Client: The target is phage tail protein E from Acinetobacter.

Target sequence: MNTQDQDNVQTLTEDQALNQKAIQNPNEETVQLEQFIQFGGTTITEIKIRKPNVKALSGVSLQAIYQHDVNALIKVLPRVTTPALTAQQVLELDPVDFAQLGGHLVTFLYPKDLQKAIKEEQQ

Starting nanobody sequence: QVQLVESGGGLVQPGGSLRLSCAASGFHFGVWAMNWVRQPPGKGLEWVSGIGAGGGITTYADSVEGRFTIIRDNDKKMVYLQMTSLKTEDTAVYYCAKDKLLFGPYYRGRRRYSSEGQGTQVTVSS

Computed backbone of the complex, before any changes:
């Protein structure tokens, strides 16, 4: 089992992680996975998700995203995650991880003032 | 500011049914997962069920799965717990609770929940 953790894990370097924290990028969030996944033979423990631009939303109804439609999220999550998930990988996510990724995606589409209120409510 | 008002409890016989309601205010209800937790007499809080923000992802404690159904109405800012086939061990004060996870319920396992409401008493006895 542990031998499946390959040298190909794509994570931020320590300096990149510190720089990202110092900036507090409001257009990116990191989800620590409840259930690790395999990506190209590498075990992935976290997924970064970024704010979609309109191109990333192409072919997907905003209403469907706001309603957490699985088919909408299967299309958008591959376009905005690092590593970029496949549709099948999205379907195989732990339900808590799926909900967290979808939650950040929807939150990115809210005005900044609402995004701040949501973060304060999380406390 | 978070306010959660539970209602719908009562005294029922074993095998009976009840529907609990939770009215939420003071936060952006539709972005948060919601849970039902309960406190049996003389015991600590016990997680019962959770529901994601969209209403499609639900989770249940083993002891209630198949008997209880959690539902939410985001337009009315309400969470419900439909309880059927009630047993004496279901006797408790029931609370709804806002989750700290965005959109998804915390499924199975132990979490610390803050009970903000007064709860609603369910008593199952002959």
């Amino acid at each position: 089992m542990n031998t499946q953790d390959q040298d190909n894990v794509q994570t931020l370097t320590e300096d990149q992680a510190l720089n990202q924290k110092a900036i507090q990028n409001p257009n990116e969030e990191t989800v620590q996975l409840e259930q690790f996944i395999q990506f190209g033979g590498t075990t992935i423990t976290e997924i970064k998700i970024r704010k979609p631009n309109v191109k990333a939303l192409s072919g997907v109804s905003l209403q469907a995203i706001y309603q957490h439609d699985v088919n909408a999220l299967i299309k958008v999550l591959p376009r905005v995650t690092t590593p970029a998930l496949t549709a099948q990988q999205v379907l195989e996510l732990d339900p808590v991880d799926f909900a967290q990724l979808g939650g950040h995606l929807v939150t990115f589409l809210y005005p900044k003032d609402l995004q701040k209120a949501i973060k304060e409510e999380q406390q | 500011q978070v306010q959660l008002v539970e209602s719908g409890g009562g005294l029922v016989q074993p095998g009976g049914s009840l529907r609990l309601s939770c009215a939420a205010s003071g936060f952006h209800f539709g972005v948060w997962a919601m849970n039902w937790v309960r406190q049996p007499p003389g015991k600590g809080l016990e997680w019962v069920s959770g529901i994601g923000a969209g209403g499609g992802i639900t989770t249940y404690a083993d002891s209630v799965e198949g008997r209880f159904t959690i539902i939410r109405d985001n337009d009315k800012k309400m969470v419900y717990l439909q309880m059927t086939s009630l047993k004496t061990e279901d006797t408790a004060v029931y609370y709804c609770a806002k989750d700290k996870l965005l959109f998804g319920p915390y499924y199975r396992g132990r979490r610390r929940y803050s009970s903000e409401g007064q709860g609603t008493q369910v008593t199952v006895s002959s």

Consultant: Every structure here is modelled, and every effect on binding is predicted rather than measured.

Client: What does K98→Q do for the binder?

Consultant: It is predicted to impair binding, so the starting sequence remains the working design. Binder K98 donates a hydrogen bond to the backbone of target E121, and with glutamine there is no reliably placed complex. The shorter, uncharged side chain may be unable to keep that link.

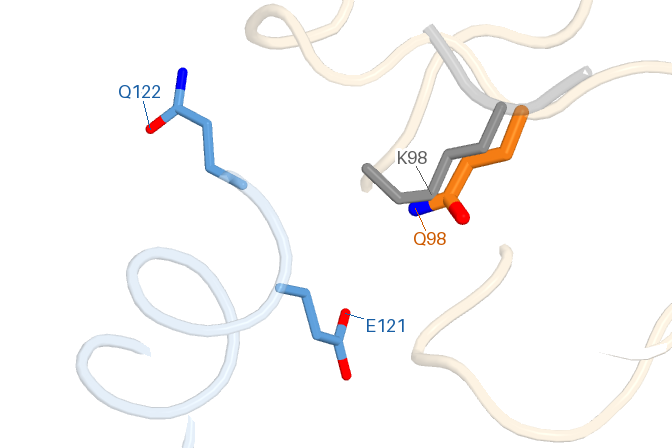
Binder K98→Q beside target E121 and Q122, with the old side chain gray, the new one orange and target residues blue. Only one of the repeated predictions is pictured each time, with dashes for its possible hydrogen bonds; some don't hold up in repeat predictions, and the text doesn't count them.

Client: How about G104→W?

Consultant: This candidate outperforms the start in silico and becomes the working design. Glycine only grazes target A99 and Q100, whereas tryptophan lies against H68, L73, A99 and G102. Its broad ring probably covers a largely nonpolar patch left open before. Binder L102 loses a backbone hydrogen bond to target Q100 but gains target G103 and I118, and binder F103 reaches target Y110.

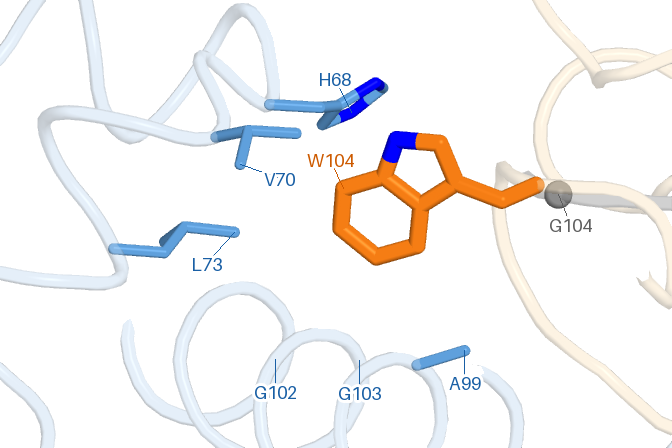
G104→W with target H68, V70, L73, A99, G102 and G103, the old binder overlaid on the new pose.

Client: What if W32→L, L101→W and L102→G come together?

Consultant: They are predicted to impair binding severely and are dropped. In the working design, binder W32 contacts target I118, E121 and Q122, binder L101 meets target Q100, and binder L102 spans target G103 and I118. The candidate has no dependable pose, and the blame cannot be divided among its substitutions.

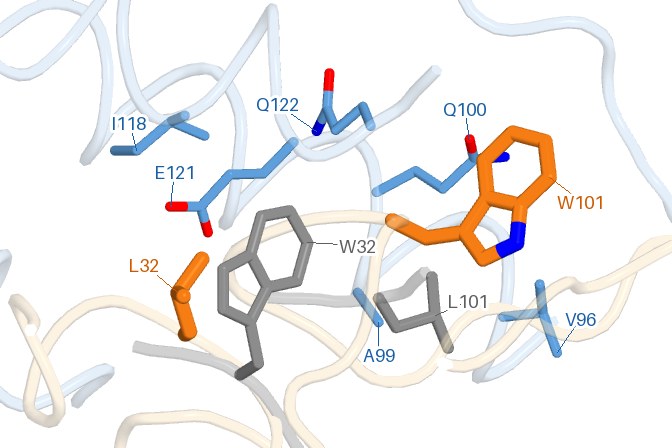
W32→L and L101→W near target V96, A99, Q100, I118, E121 and Q122.

Client: And G54→N with L101→I and Y106→F?

Consultant: This set is predicted to improve binding, and all three enter the working design. Binder N54 brushes target Q67 and H68, where glycine has no lasting contact. Binder I101 trades leucine's packing against target Q100 for a light touch on A99 and Q100. Without its hydroxyl, the ring at binder 106 moves from target V96 to P95, while binder W104 adds target F98. A better nonpolar fit is plausible, though no single substitution can take credit.

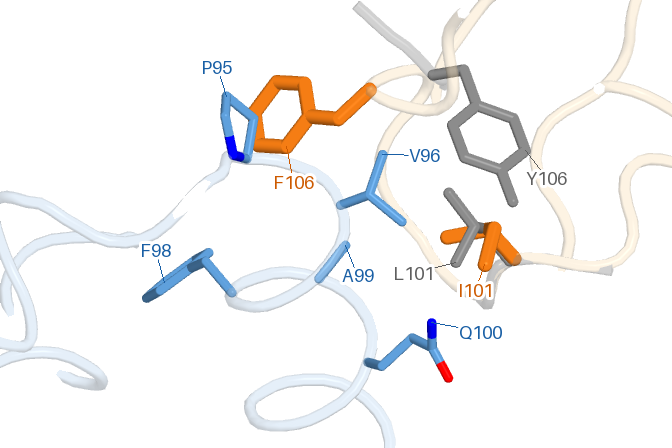
Y106→F and L101→I alongside target P95, V96, F98, A99 and Q100.

Client: How does W32→A fare?

Consultant: It underperforms in silico, so tryptophan stays. That ring rests against target I118, E121 and Q122 and hydrogen-bonds to E121, while alanine holds no stable contact. Its neighbours rearrange: binder K98, for example, switches its hydrogen bond from target E121 to Q122. The new contacts apparently fail to make up for the ring.

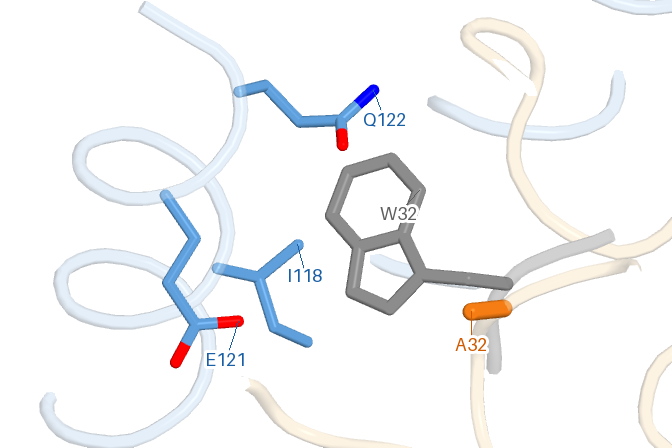
W32→A facing target I118, E121 and Q122.

Client: What happens with W104→N?

Consultant: The candidate underperforms by a wide margin in silico and is discarded. Binder W104 contacts target H68, L73, F98, A99 and G102 and hydrogen-bonds to the H68 backbone. With asparagine, the binder's placement becomes uncertain. A small polar amide presumably cannot replace so much nonpolar surface.

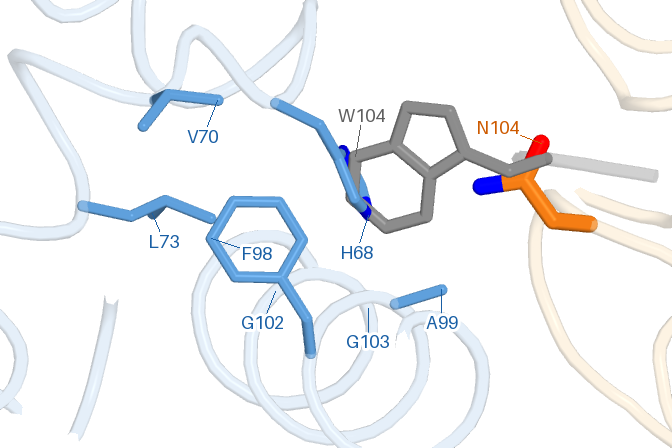
W104→N among target H68, V70, L73, F98, A99, G102 and G103.

Client: What about F27→L, K98→R and Y107→F?

Consultant: Together they are predicted to impair binding greatly, and none is kept. Binder F27 and K98 both engage target E121, and binder Y107 leans on target V96. Each substitution looks conservative, yet the combination yields no trustworthy pose from which to identify a cause.

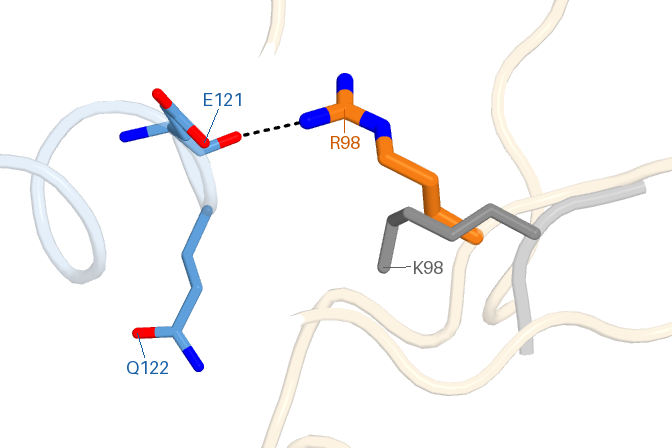
K98→R next to target E121 and Q122.

Client: And H28→F paired with K98→S?

Consultant: The pair heavily underperforms in silico, leaving the working design as it is. Binder H28 contacts target L114 and hydrogen-bonds to E121 through both backbone and side chain. Phenylalanine's ring cannot donate such a bond, and serine is probably too short to reach the E121 backbone as lysine does. That remains inference, since no convincing complex emerges.

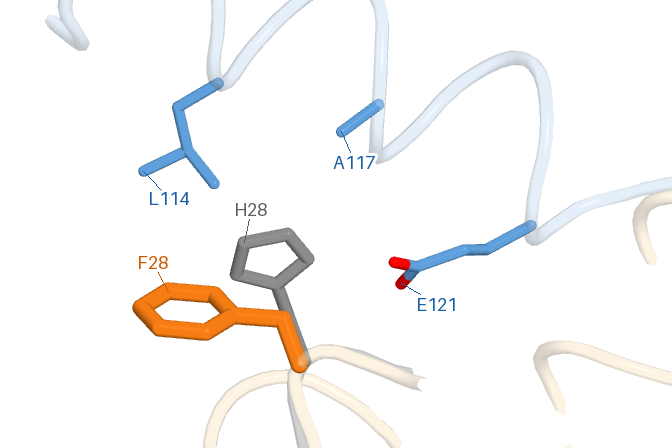
H28→F with target L114, A117 and E121, the variant overlaid on the earlier design's pose.

Client: What does R108→Y do?

Consultant: Predicted binding is about unchanged, and the substitution is not adopted. Arginine only skims target V96, and tyrosine finds no steady partner. Salt bridges appear from binder R110 to target D94 and from binder R111 to target E34, so extra charge pairs in a model need not bring an advantage.

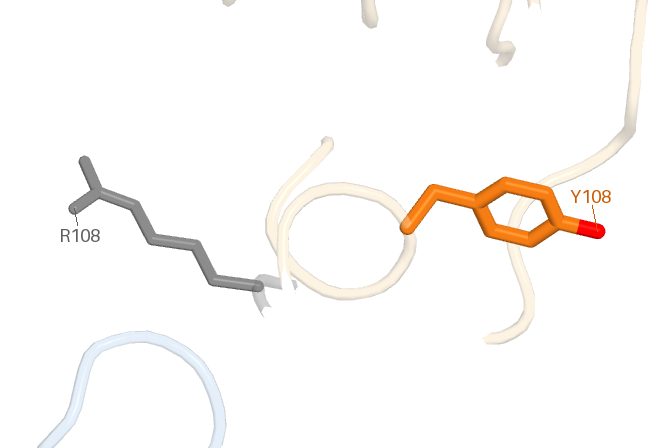
R108→Y, the old binder overlaid on the new pose, with no target residue close enough to draw.

Client: How does V31→M compare?

Consultant: It performs about level with the working design in silico, so valine stays. Valine contacts target I118, and the longer methionine also reaches Y110 and L114. The cost of ordering a flexible side chain may offset that added contact.

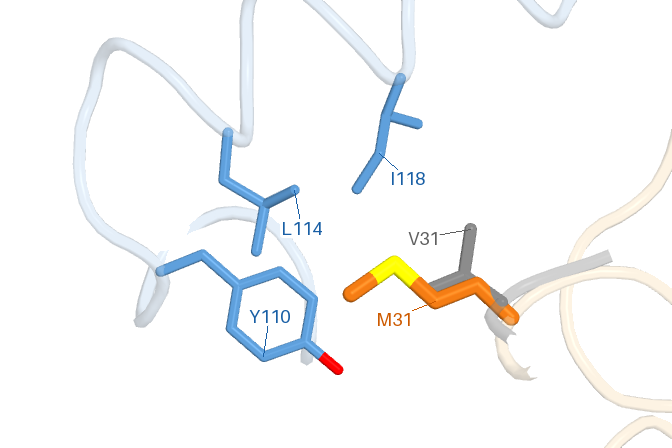
V31→M beside target Y110, L114 and I118.

Client: What about W32→L on its own?

Consultant: It is predicted to impair binding sharply and is left out. Leucine lacks both the flat ring that meets target I118, E121 and Q122 and the donor for the E121 hydrogen bond, and the binder finds no well-defined position. Alanine does less harm here, so lost size cannot be the whole explanation; leucine's branched shape may also fit poorly.

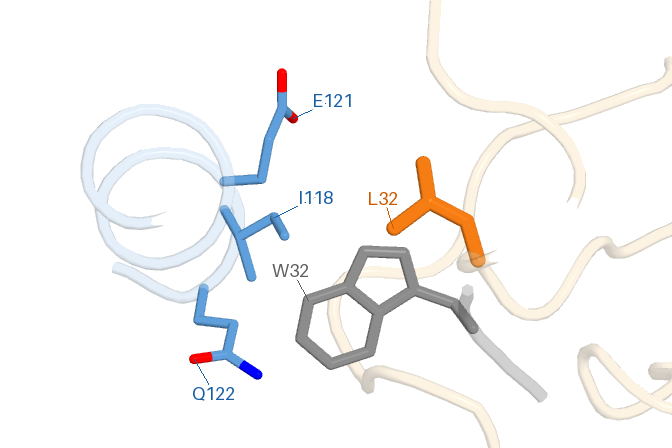
W32→L near target I118, E121 and Q122.

Client: And L102→V?

Consultant: In silico it underperforms badly, and leucine is retained. Leucine sits against target G103 and I118, while valine, a carbon shorter, makes only glancing contact with those and with H68 and T107. The pose shifts, pulling binder F103 off target G103 and binder W104 off target L73 and G102. Leucine's reach seems to help seat the neighbouring rings.

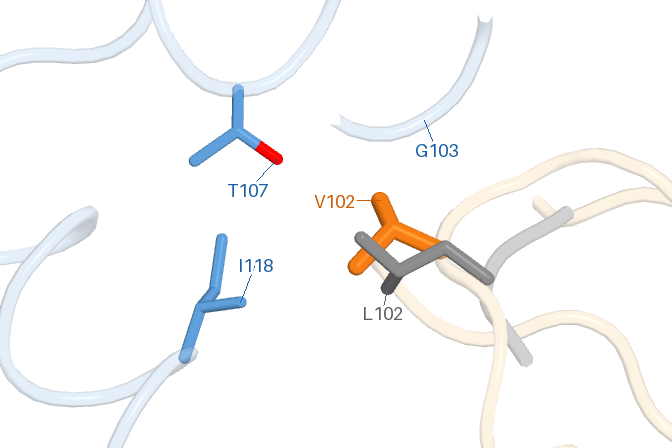
L102→V with target G103, T107 and I118.

Client: What comes of G30→D plus R112→N?

Consultant: The pair is predicted to improve binding, and both join the working design. Neither position holds a steady target contact before or after. Elsewhere, binder I101 settles against target A99, and binder R110 forms a salt bridge with target D94. Both contacts also appear with R108→Y without benefit, so they do not clearly explain the gain.

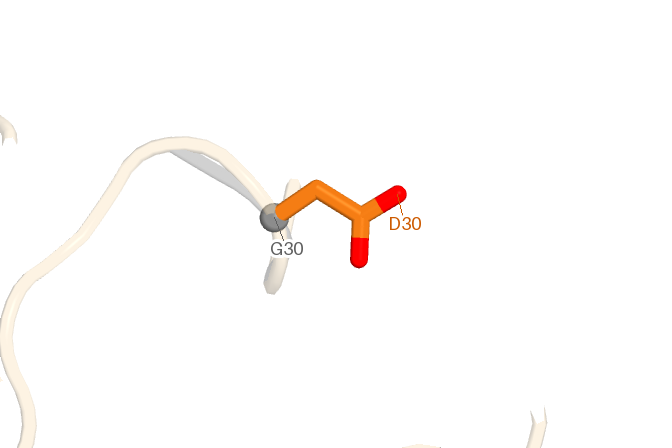
G30→D, with no target residue near enough to be shown.

Client: How do N54→M, L102→P and W104→F perform?

Consultant: They underperform severely in silico and are set aside. Binder M54 makes firmer contact with target Q67, but proline at binder 102 keeps only target I118, losing G103. Binder F104 gains target G103 while giving up V70 and F98, and the salt bridge to target D94 disappears. Proline's constrained backbone or the smaller ring could be responsible, but neither is tested alone.

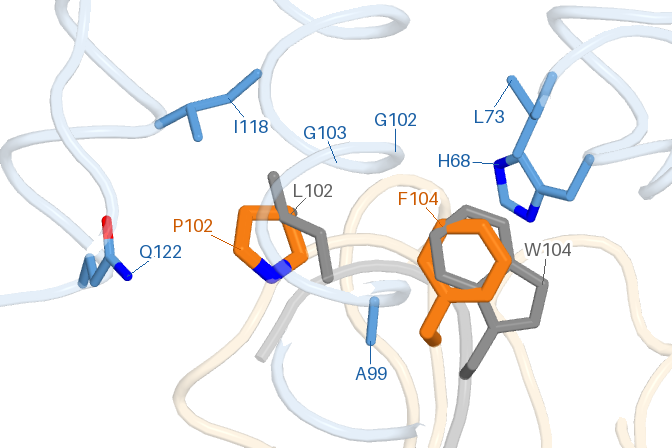
W104→F and L102→P among target H68, L73, A99, G102, G103, I118 and Q122.

Client: What about K100→Q with F103→T?

Consultant: This candidate is predicted to impair binding strongly, so it is not carried forward. Binder F103 lies across target H68, G103, V106 and Y110, whereas threonine offers just a hydrogen bond to H68. Binder position 100 loses its backbone hydrogen bond to target Q122, and binder W104 and Y107 shed contacts too. Lost aromatic packing is a likely contributor, though the two effects cannot be separated.

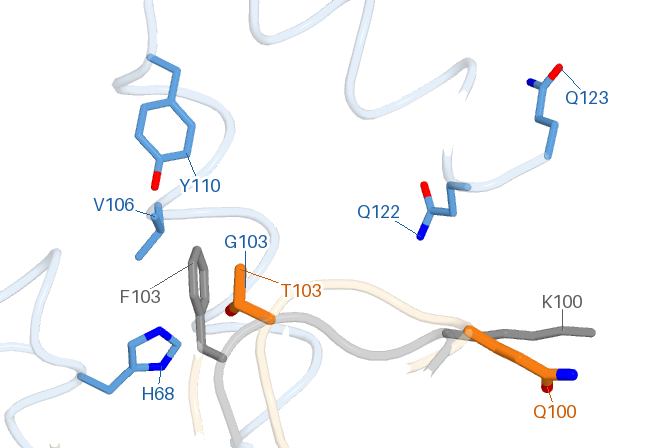
F103→T and K100→Q beside target H68, G103, V106, Y110, Q122 and Q123.

Client: And K100→Q with W104→Y and R111→H?

Consultant: The working design far outperforms this candidate in silico and stays. Here binder Q100 preserves the backbone bond to target Q122, and binder position 111 has no stable contact either way. Binder Y104 meets only target V96 and A99, leaving behind H68, V70, L73, F98 and G102. The binder shifts, and its F106 leaves target P95. That points toward position 104 without isolating it.

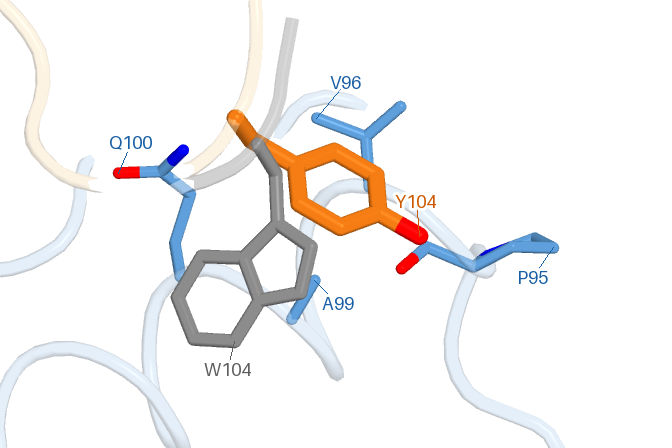
W104→Y with target P95, V96, A99 and Q100, the old binder overlaid on the new pose.

Client: What do N54→P, F103→W and Y107→M give?

Consultant: They are predicted to impair binding greatly and are not adopted. Binder P54 rests on target H68, but binder W103, despite its size, loses target V106 and Y110, and binder M107 lets go of target V96. Binder W104 also loses target L73 and G102, and the salt bridge to target D94 breaks. The bulkier ring may unsettle the loop, although either accompanying substitution could contribute.

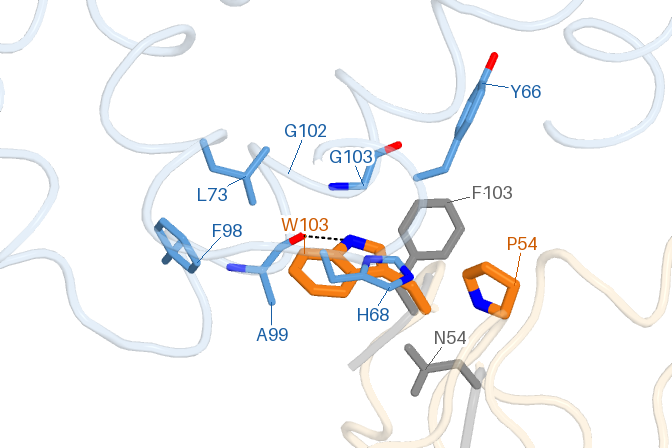
F103→W and N54→P near target Y66, H68, L73, F98, A99, G102 and G103.

Client: Which design comes out best overall?

Consultant: The working design carrying G30→D, G54→N, L101→I, G104→W, Y106→F and R112→N. It far outperforms the start in silico, and its interface is predicted with confidence.

Final sequence: QVQLVESGGGLVQPGGSLRLSCAASGFHFDVWAMNWVRQPPGKGLEWVSGIGANGGITTYADSVEGRFTIIRDNDKKMVYLQMTSLKTEDTAVYYCAKDKILFWPFYRGRRNYSSEGQGTQVTVSS

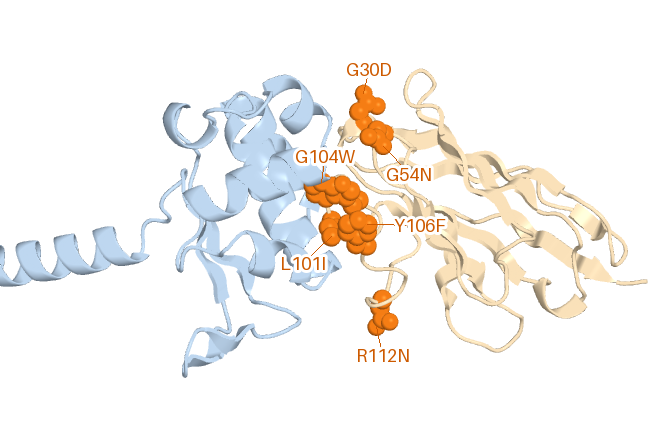
The whole final complex, with the target pale blue, the binder pale orange and side chains that differ from the start as orange spheres.

Client: So what does this target want from a binder?

Consultant: The predictions favor a hydrophobic loop fitted closely to the target's helices. Tryptophan at binder 104, the only substitution to help on its own, covers target H68, V70, L73, F98, A99 and G102. Beside it, binder F103 spans target H68, G103, V106 and Y110, and binder L102 has the length to bridge target G103 and I118. The target's small alanine and glycines probably leave room for these large side chains. Binder I101, F106 and Y107 extend the nonpolar cover around target V96, with binder R110 pairing with target D94 at the edge.

They also favor a cluster around target E121: packing from binder F27, rings that can hydrogen-bond at binder H28 and W32, and lysine at binder 98, with the backbone of binder K100 holding target Q122.

The predictions argue against alanine or leucine at binder 32, glutamine at 98, valine at 102 and asparagine at 104. Other aromatics at binder 103 and 104 also look risky, though they appear only in combinations. Methionine at binder 31 and tyrosine at 108 bring no clear computed gain, which suggests that preserving the fit of the core matters more than adding contacts around it.